Minibinder variants against a glutaredoxin family protein

The target was a glutaredoxin family protein from Gammaproteobacteria.

Target sequence: MLRVYGIKNCDTVKKSLKWLDKNEVAYEFIDVRQQPLQKETVSGWLQKLPAESLLNKRSTSWRNLSDEQKSVVDANAIAELVAEQPTLFKRPLVESGQAVHCGFNEKLWSERYL

Starting minibinder, 81 residues: QNILDDLGNRDLTIYEFLRILRRNGLDVSKKQLEQIIDDLTFDESDIYYDKNIKDPDTGKAALVIRSKAFKRLVERVIASQ

Modelled complex:
Amino acid sequence: MLRVYGIKNCDTVKKSLKWLDKNEVAYEFIDVRQQPLQKETVSGWLQKLPAESLLNKRSTSWRNLSDEQKSVVDANAIAELVAEQPTLFKRPLVESGQAVHCGFNEKLWSERYL
Amino acid sequence: QNILDDLGNRDLTIYEFLRILRRNGLDVSKKQLEQIIDDLTFDESDIYYDKNIKDPDTGKAALVIRSKAFKRLVERVIASQ
Repeated sequence: MLRVYGIKNCDTVKKSLKWLDKNEVAYEFIDVRQQPLQKETVSGWLQKLPAESLLNKRSTSWRNLSDEQKSVVDANAIAELVAEQPTLFKRPLVESGQAVHCGFNEKLWSERYL
Repeated sequence: QNILDDLGNRDLTIYEFLRILRRNGLDVSKKQLEQIIDDLTFDESDIYYDKNIKDPDTGKAALVIRSKAFKRLVERVIASQ
């Protein structure tokens, strides 16, 4: 059972869920626009995945952060920013047992989940 | 679609894009449009930041929307109404 976090209207998330359905991989989808992220959830991700792998620095939400906010290295502070502005994390984010990964890659997902 | 004709075929700053949307009855704030862009998986083939154009709100490089992304972005703006 995978837990998949994302935004329902995101093209990459839609493609990811379609792939899971096609391959009959069991998952729960959490739309972070409908179920706001808790800071504690993001903190848990940061225990398993470096911030550099998590943060979506291509987003306008990242671009609009202050220089002070962009310089934050403290995991708790990063988790708070991401929970407040969920476009700051790369989508989809997948919890698989104790592992956490960001992004959709068909070859990696086949190796990982099939 | 009349709005796609109005947008034309050249890259537009977010401000030029918003002005044309509003002229066509789509009243969307800059913040709302940025959120729509972020919710979509846009990359360098869809948008870029032009350091030669200053964003009057932030003083930083202005966001520019590539013309090939117009249809996809307009469709999502309409869906958000």

All structures here, and every verdict on whether a swap strengthened, weakened or maintained binding, were computed rather than measured.

Round 1 made the swap Y49W in the binder's first strand and scored above the starting design, becoming the baseline. The start had no reliable placement on the target, whereas W49 rested against target T60 and R63. The broad indole plausibly offered a good surface for the arginine side chain.

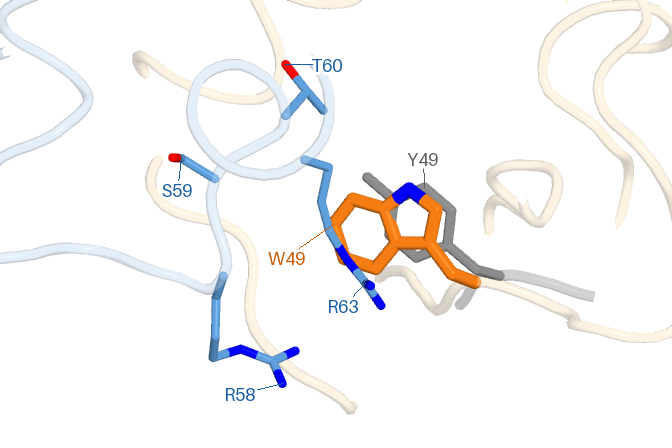
Y49W, with the old side chain in gray, the new one in orange and target R58, S59, T60 and R63 in blue. The close-ups each come from a single predicted structure, whose polar contacts are dashed; the text goes by what most predictions agree on, which may be fewer bonds.

Round 2 combined D38H, D43Q and E44D, and scored far below the baseline. In helix 3, binder D38 had hydrogen bonded to target T60 and S61, including their backbone. In the following loop, D43 had grazed target R58 and E44 had formed a salt bridge with it. The variant could not be placed with confidence. Losing the compact carboxylate at 38 was a likely cause, though it was not tested alone.

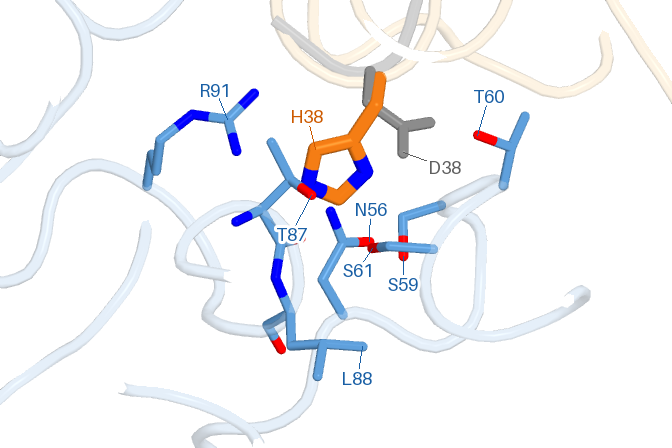
D38H laid onto the earlier design's pose, near target S59, T60, S61, T87 and R91.

In round 3, I37M in helix 3 scored below the baseline. Binder I37 had only brushed target T60, yet methionine left the binding position uncertain. So light a contact did not explain the loss.

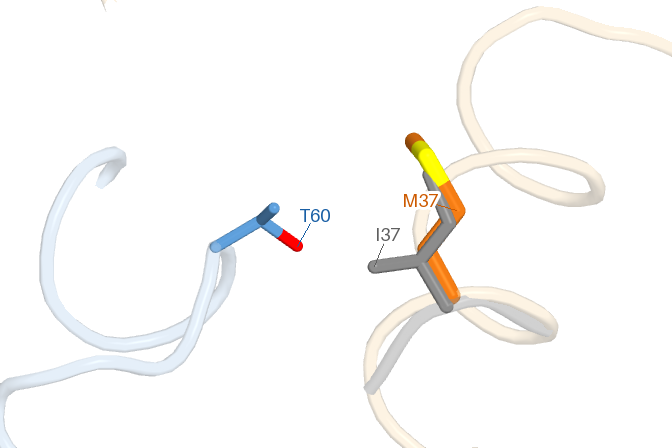
I37M beside target T60.

E34S, W49L and K60D came together in round 4 and scored far below the baseline, with no dependable model of the complex. Binder E34, in helix 3, had hydrogen bonded to target N64, W49 had covered target T60 and R63, and loop residue K60 had bonded to the backbone of target R63 and L65. Any benefit from removing a positive charge near target K70 was apparently outweighed.

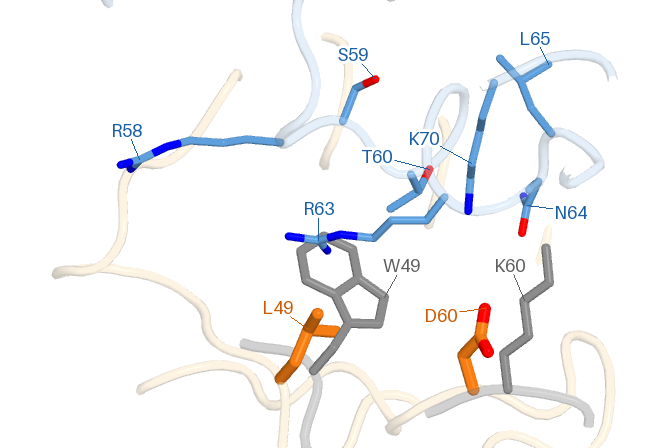
W49L and K60D with target T60, R63, N64, L65 and K70.

Round 5 tried W49E, which scored about level with the baseline. Glutamate gave up the packing on target T60 but still lay against R63 and added a salt bridge to it. Other contacts shifted, including loss of the bridge from binder E44 to target R58. Charge pairing and aromatic packing seemed to be alternative ways of engaging target R63. W49 was kept.

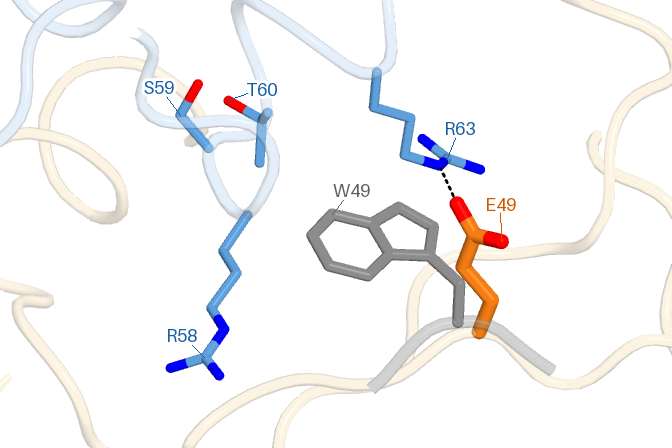
W49E with target R58, S59, T60 and R63.

With L40H in helix 3, round 6 scored above the baseline and replaced it. Leucine had only skimmed target N9, C10, D11 and R91, while histidine sat against N9 and hydrogen bonded to its backbone. A polar ring probably suited this polar stretch better, even though binder R76 lost its own bond to that backbone.

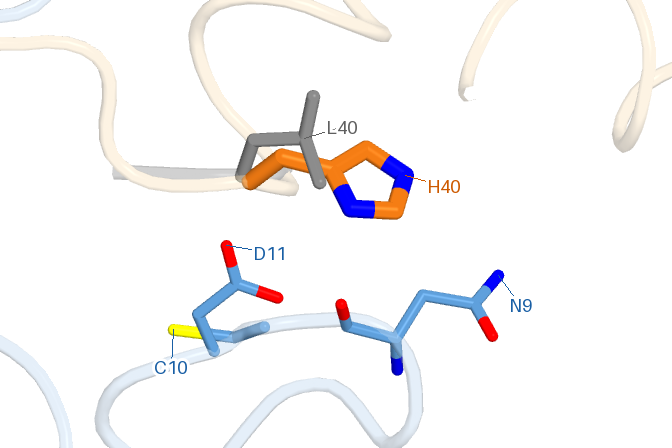
L40H with target N9, C10 and D11.

Round 7 introduced E34I, K60I and A61L, and the result scored far below the baseline. Binder E34 and K60 had hydrogen bonded along target R63 to L65, and A61, in the second strand, had lightly touched R63. No trustworthy placement emerged. Hydrocarbon side chains cannot supply such bonds, which may have mattered, but the swaps could not be judged separately.

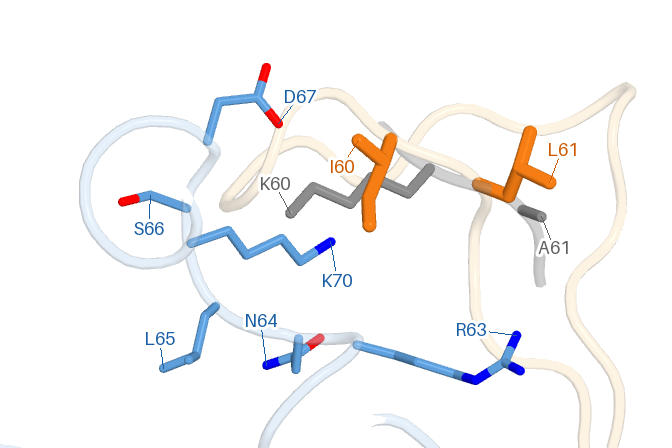
K60I and A61L with target R63, N64, L65 and K70.

The round 8 swaps, D39S, E44D and R72H, scored far below the baseline. In helix 3, binder D39 had packed against target I7, formed a salt bridge with R33 and bonded through its backbone to R91; serine managed only a hydrogen bond to R33. The shorter D44 hardly reached target R58, and H72, in helix 4, lost the bridge to target D11. The combined loss of charge pairs probably accounted for the drop.

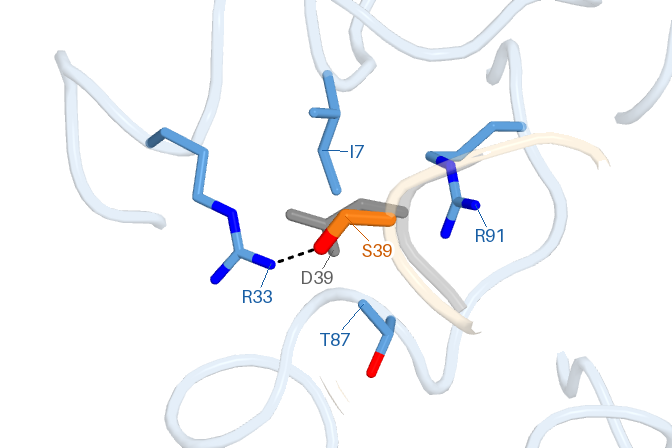
D39S with target I7, R33, T87 and R91.

Round 9 made the loop swaps V28I, T41G and P56K, scored far above the baseline and was carried forward. Binder positions 28 and 56 had no lasting target contact before or after. G41 gave up threonine's hydrogen bond to target R91, but new backbone-to-backbone bonds joined binder D39 to target C10 and binder H40 to target D11. Glycine may have let the neighboring main chain settle closer, although this round alone could not assign credit.

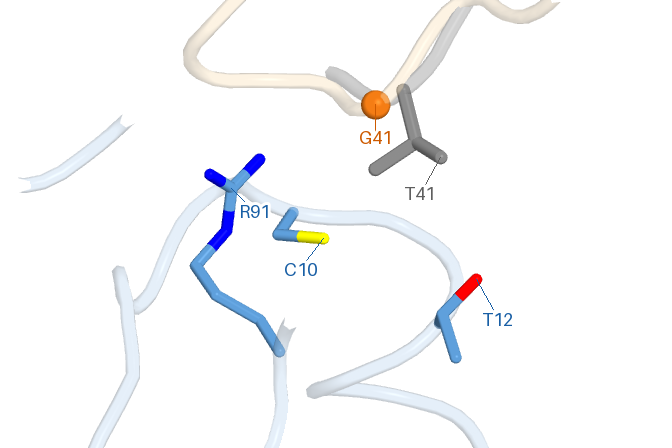
T41G with target C10, T12 and R91.

In round 10, Q35Y, D39N and H40Y, all in helix 3, scored far below the baseline. Y35 kept glutamine's packing on target R33 and added a hydrogen bond. N39, however, reduced the R33 salt bridge to a hydrogen bond and lost the backbone links to target C10 and R91, while Y40 lost the bond to target N9. Those losses presumably outweighed the gain.

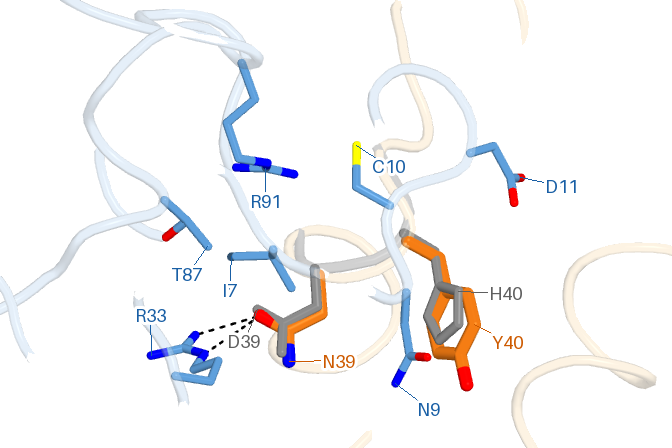
D39N and H40Y with target N9, C10, D11, R33 and R91.

Round 11 restored proline with K56P and scored about even with the baseline, which retained K56. Neither residue held a target contact, suggesting that this position had contributed little in round 9.

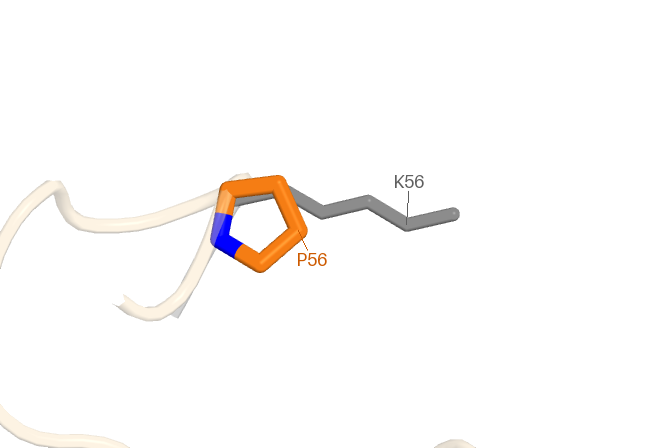
K56P, with no target residue close enough to draw.

Round 12 grouped E34S, D39N and R72N, scoring far below the baseline. S34 still lay against target T60 but lost the bond to N64. N39 lost the salt bridge to target R33 and the contacts with I7 and C10, and N72 only grazed target D11. Neutral polar groups appeared to be poor substitutes for this set of charges.

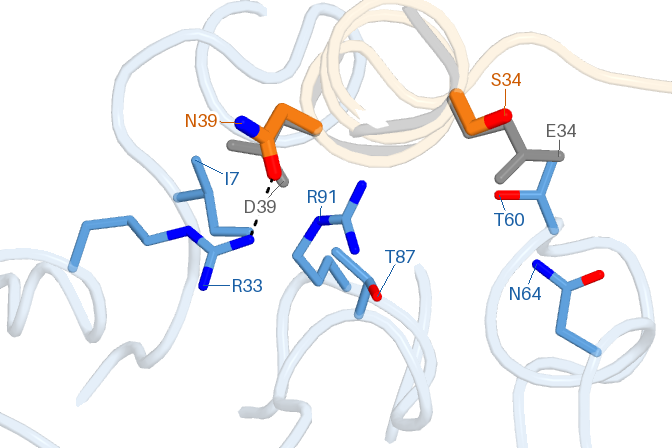
D39N and E34S with target I7, R33, T60, N64 and R91.

I28V, in round 13, scored on a par with the baseline, and I28 stayed. Neither side chain engaged the target steadily. Together with round 11, this pointed to T41G as the likely source of the round 9 gain.

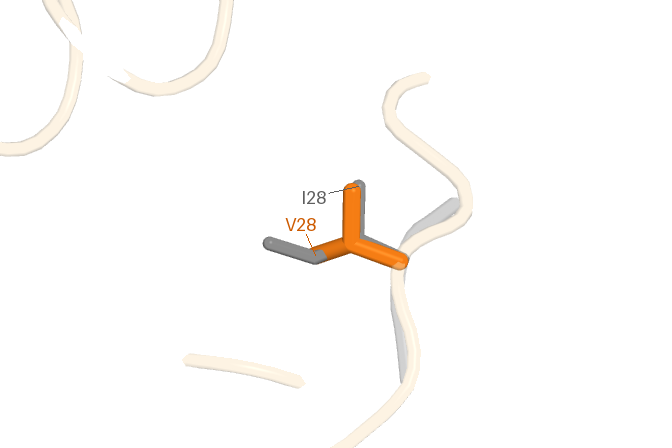
I28V, with no target residue within drawing range.

Round 14 placed R76I in helix 4 and scored about the same as the baseline, so it was not adopted. Isoleucine removed a salt bridge to target D11. That bridge seemed dispensable, perhaps because binder R72 paired with the same aspartate.

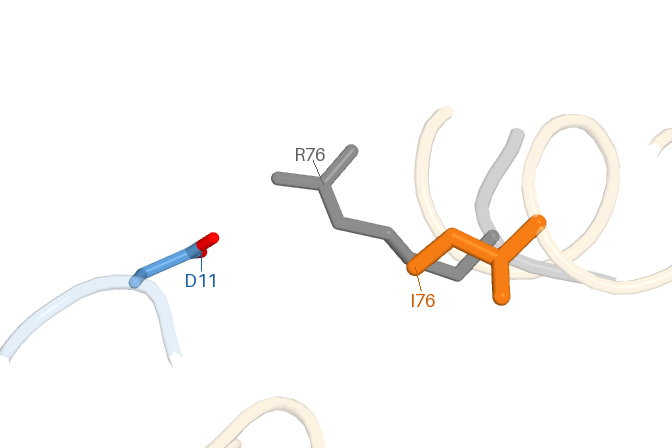
R76I beside target D11.

The loop swap G59S in round 15 scored roughly level with the baseline, which kept glycine. Binder position 59 made no stable target contact in either form and apparently had room for a small side chain.

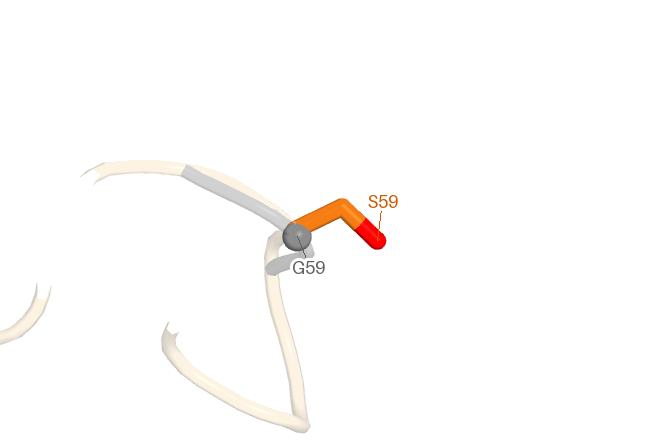
G59S, with no target residue near enough to show.

Round 16 changed helix 3 with E34M, D38E and D39T; it scored far below the baseline and yielded no reliable complex. The original acids had bonded to target N64, to T60 and S61, and to R33, respectively. E38 preserved the charge but may have been too long for its site, though either accompanying swap could also have caused the drop.

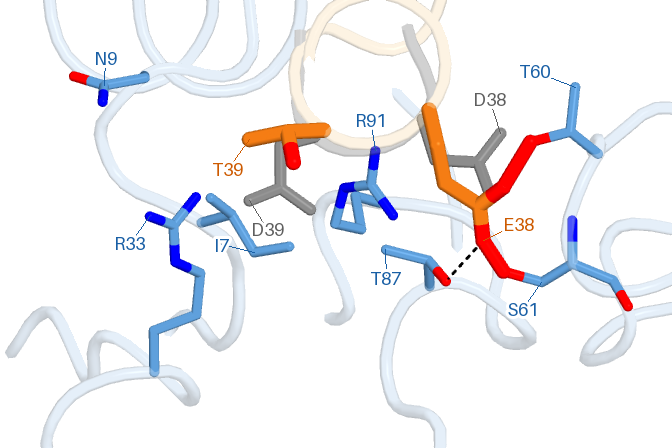
D38E and D39T with target I7, R33, T60, S61 and R91.

On its own in round 17, D39M scored far below the baseline. Methionine packed against target I7 and R33, but the salt bridge and the backbone bonds to target C10 and R91 disappeared. This isolated the importance of binder D39 and suggested that its carboxylate also helped hold the main chain in place.

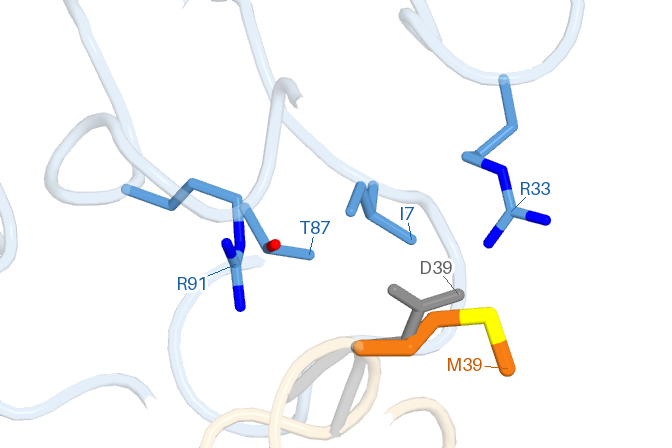
D39M with target I7, R33, T87 and R91.

Round 18 brought together D39H, I47P and A61P, and scored far below the baseline. H39 made only glancing contacts where aspartate had bonded to target C10, R33 and R91. P47 newly brushed target R58, whose salt bridge passed from binder E44 to D46, and P61 grazed target R63 as alanine had. Prolines may have disturbed the binder's strands, but their effect could not be separated from the loss of D39.

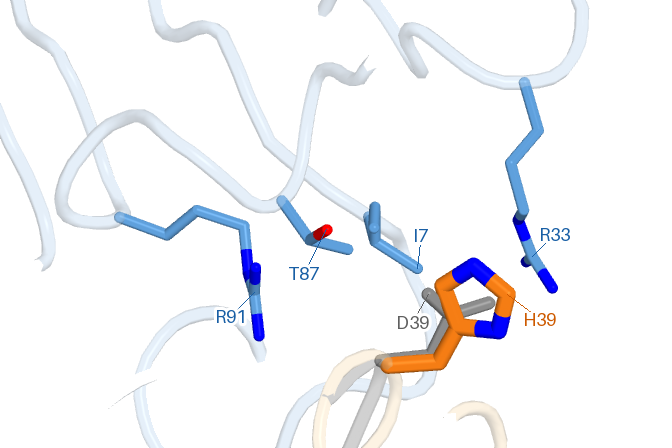
D39H with target I7, R33, T87 and R91.

The best design was the round 9 variant, carrying V28I, L40H, T41G, Y49W and P56K. It scored far above the start and had a confidently predicted interface.

Final sequence: QNILDDLGNRDLTIYEFLRILRRNGLDISKKQLEQIIDDHGFDESDIYWDKNIKDKDTGKAALVIRSKAFKRLVERVIASQ

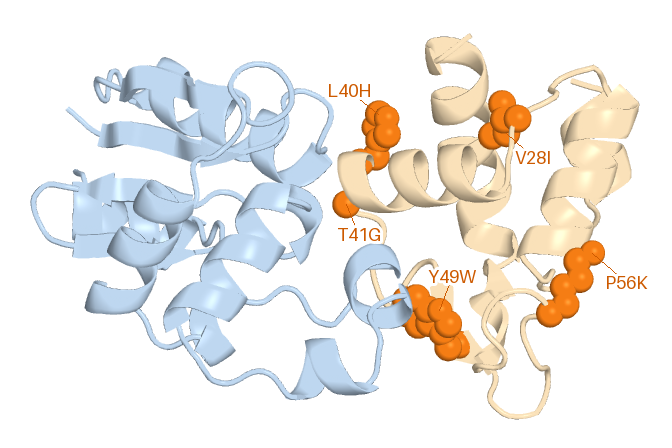
The final complex, with the target in pale blue, the binder in pale orange and side chains that differ from the start as orange spheres.

The predictions favored a largely polar interface centered on binder helix 3. The clearest requirement was aspartate at 39, paired with target R33. Aspartate at 38, against target T60 and S61, and glutamate at 34, reaching target N64, also looked worth keeping, though they were changed only in combinations. Histidine at 40 suited target N9, and glycine at 41 probably allowed backbone pairing with target C10 and D11.

Around that core, the models favored tryptophan or glutamate at binder position 49 against target R63. With less direct support, they favored binder E44 opposite target R58, binder K60 at the backbone of target L65, and binder R72 opposite target D11. Binder positions 28, 56, 59 and 76 tolerated the swaps tried. The changes to avoid, for predicted binding, were replacing D39, putting methionine at 37, and removing several salt bridges or hydrogen bonds at once.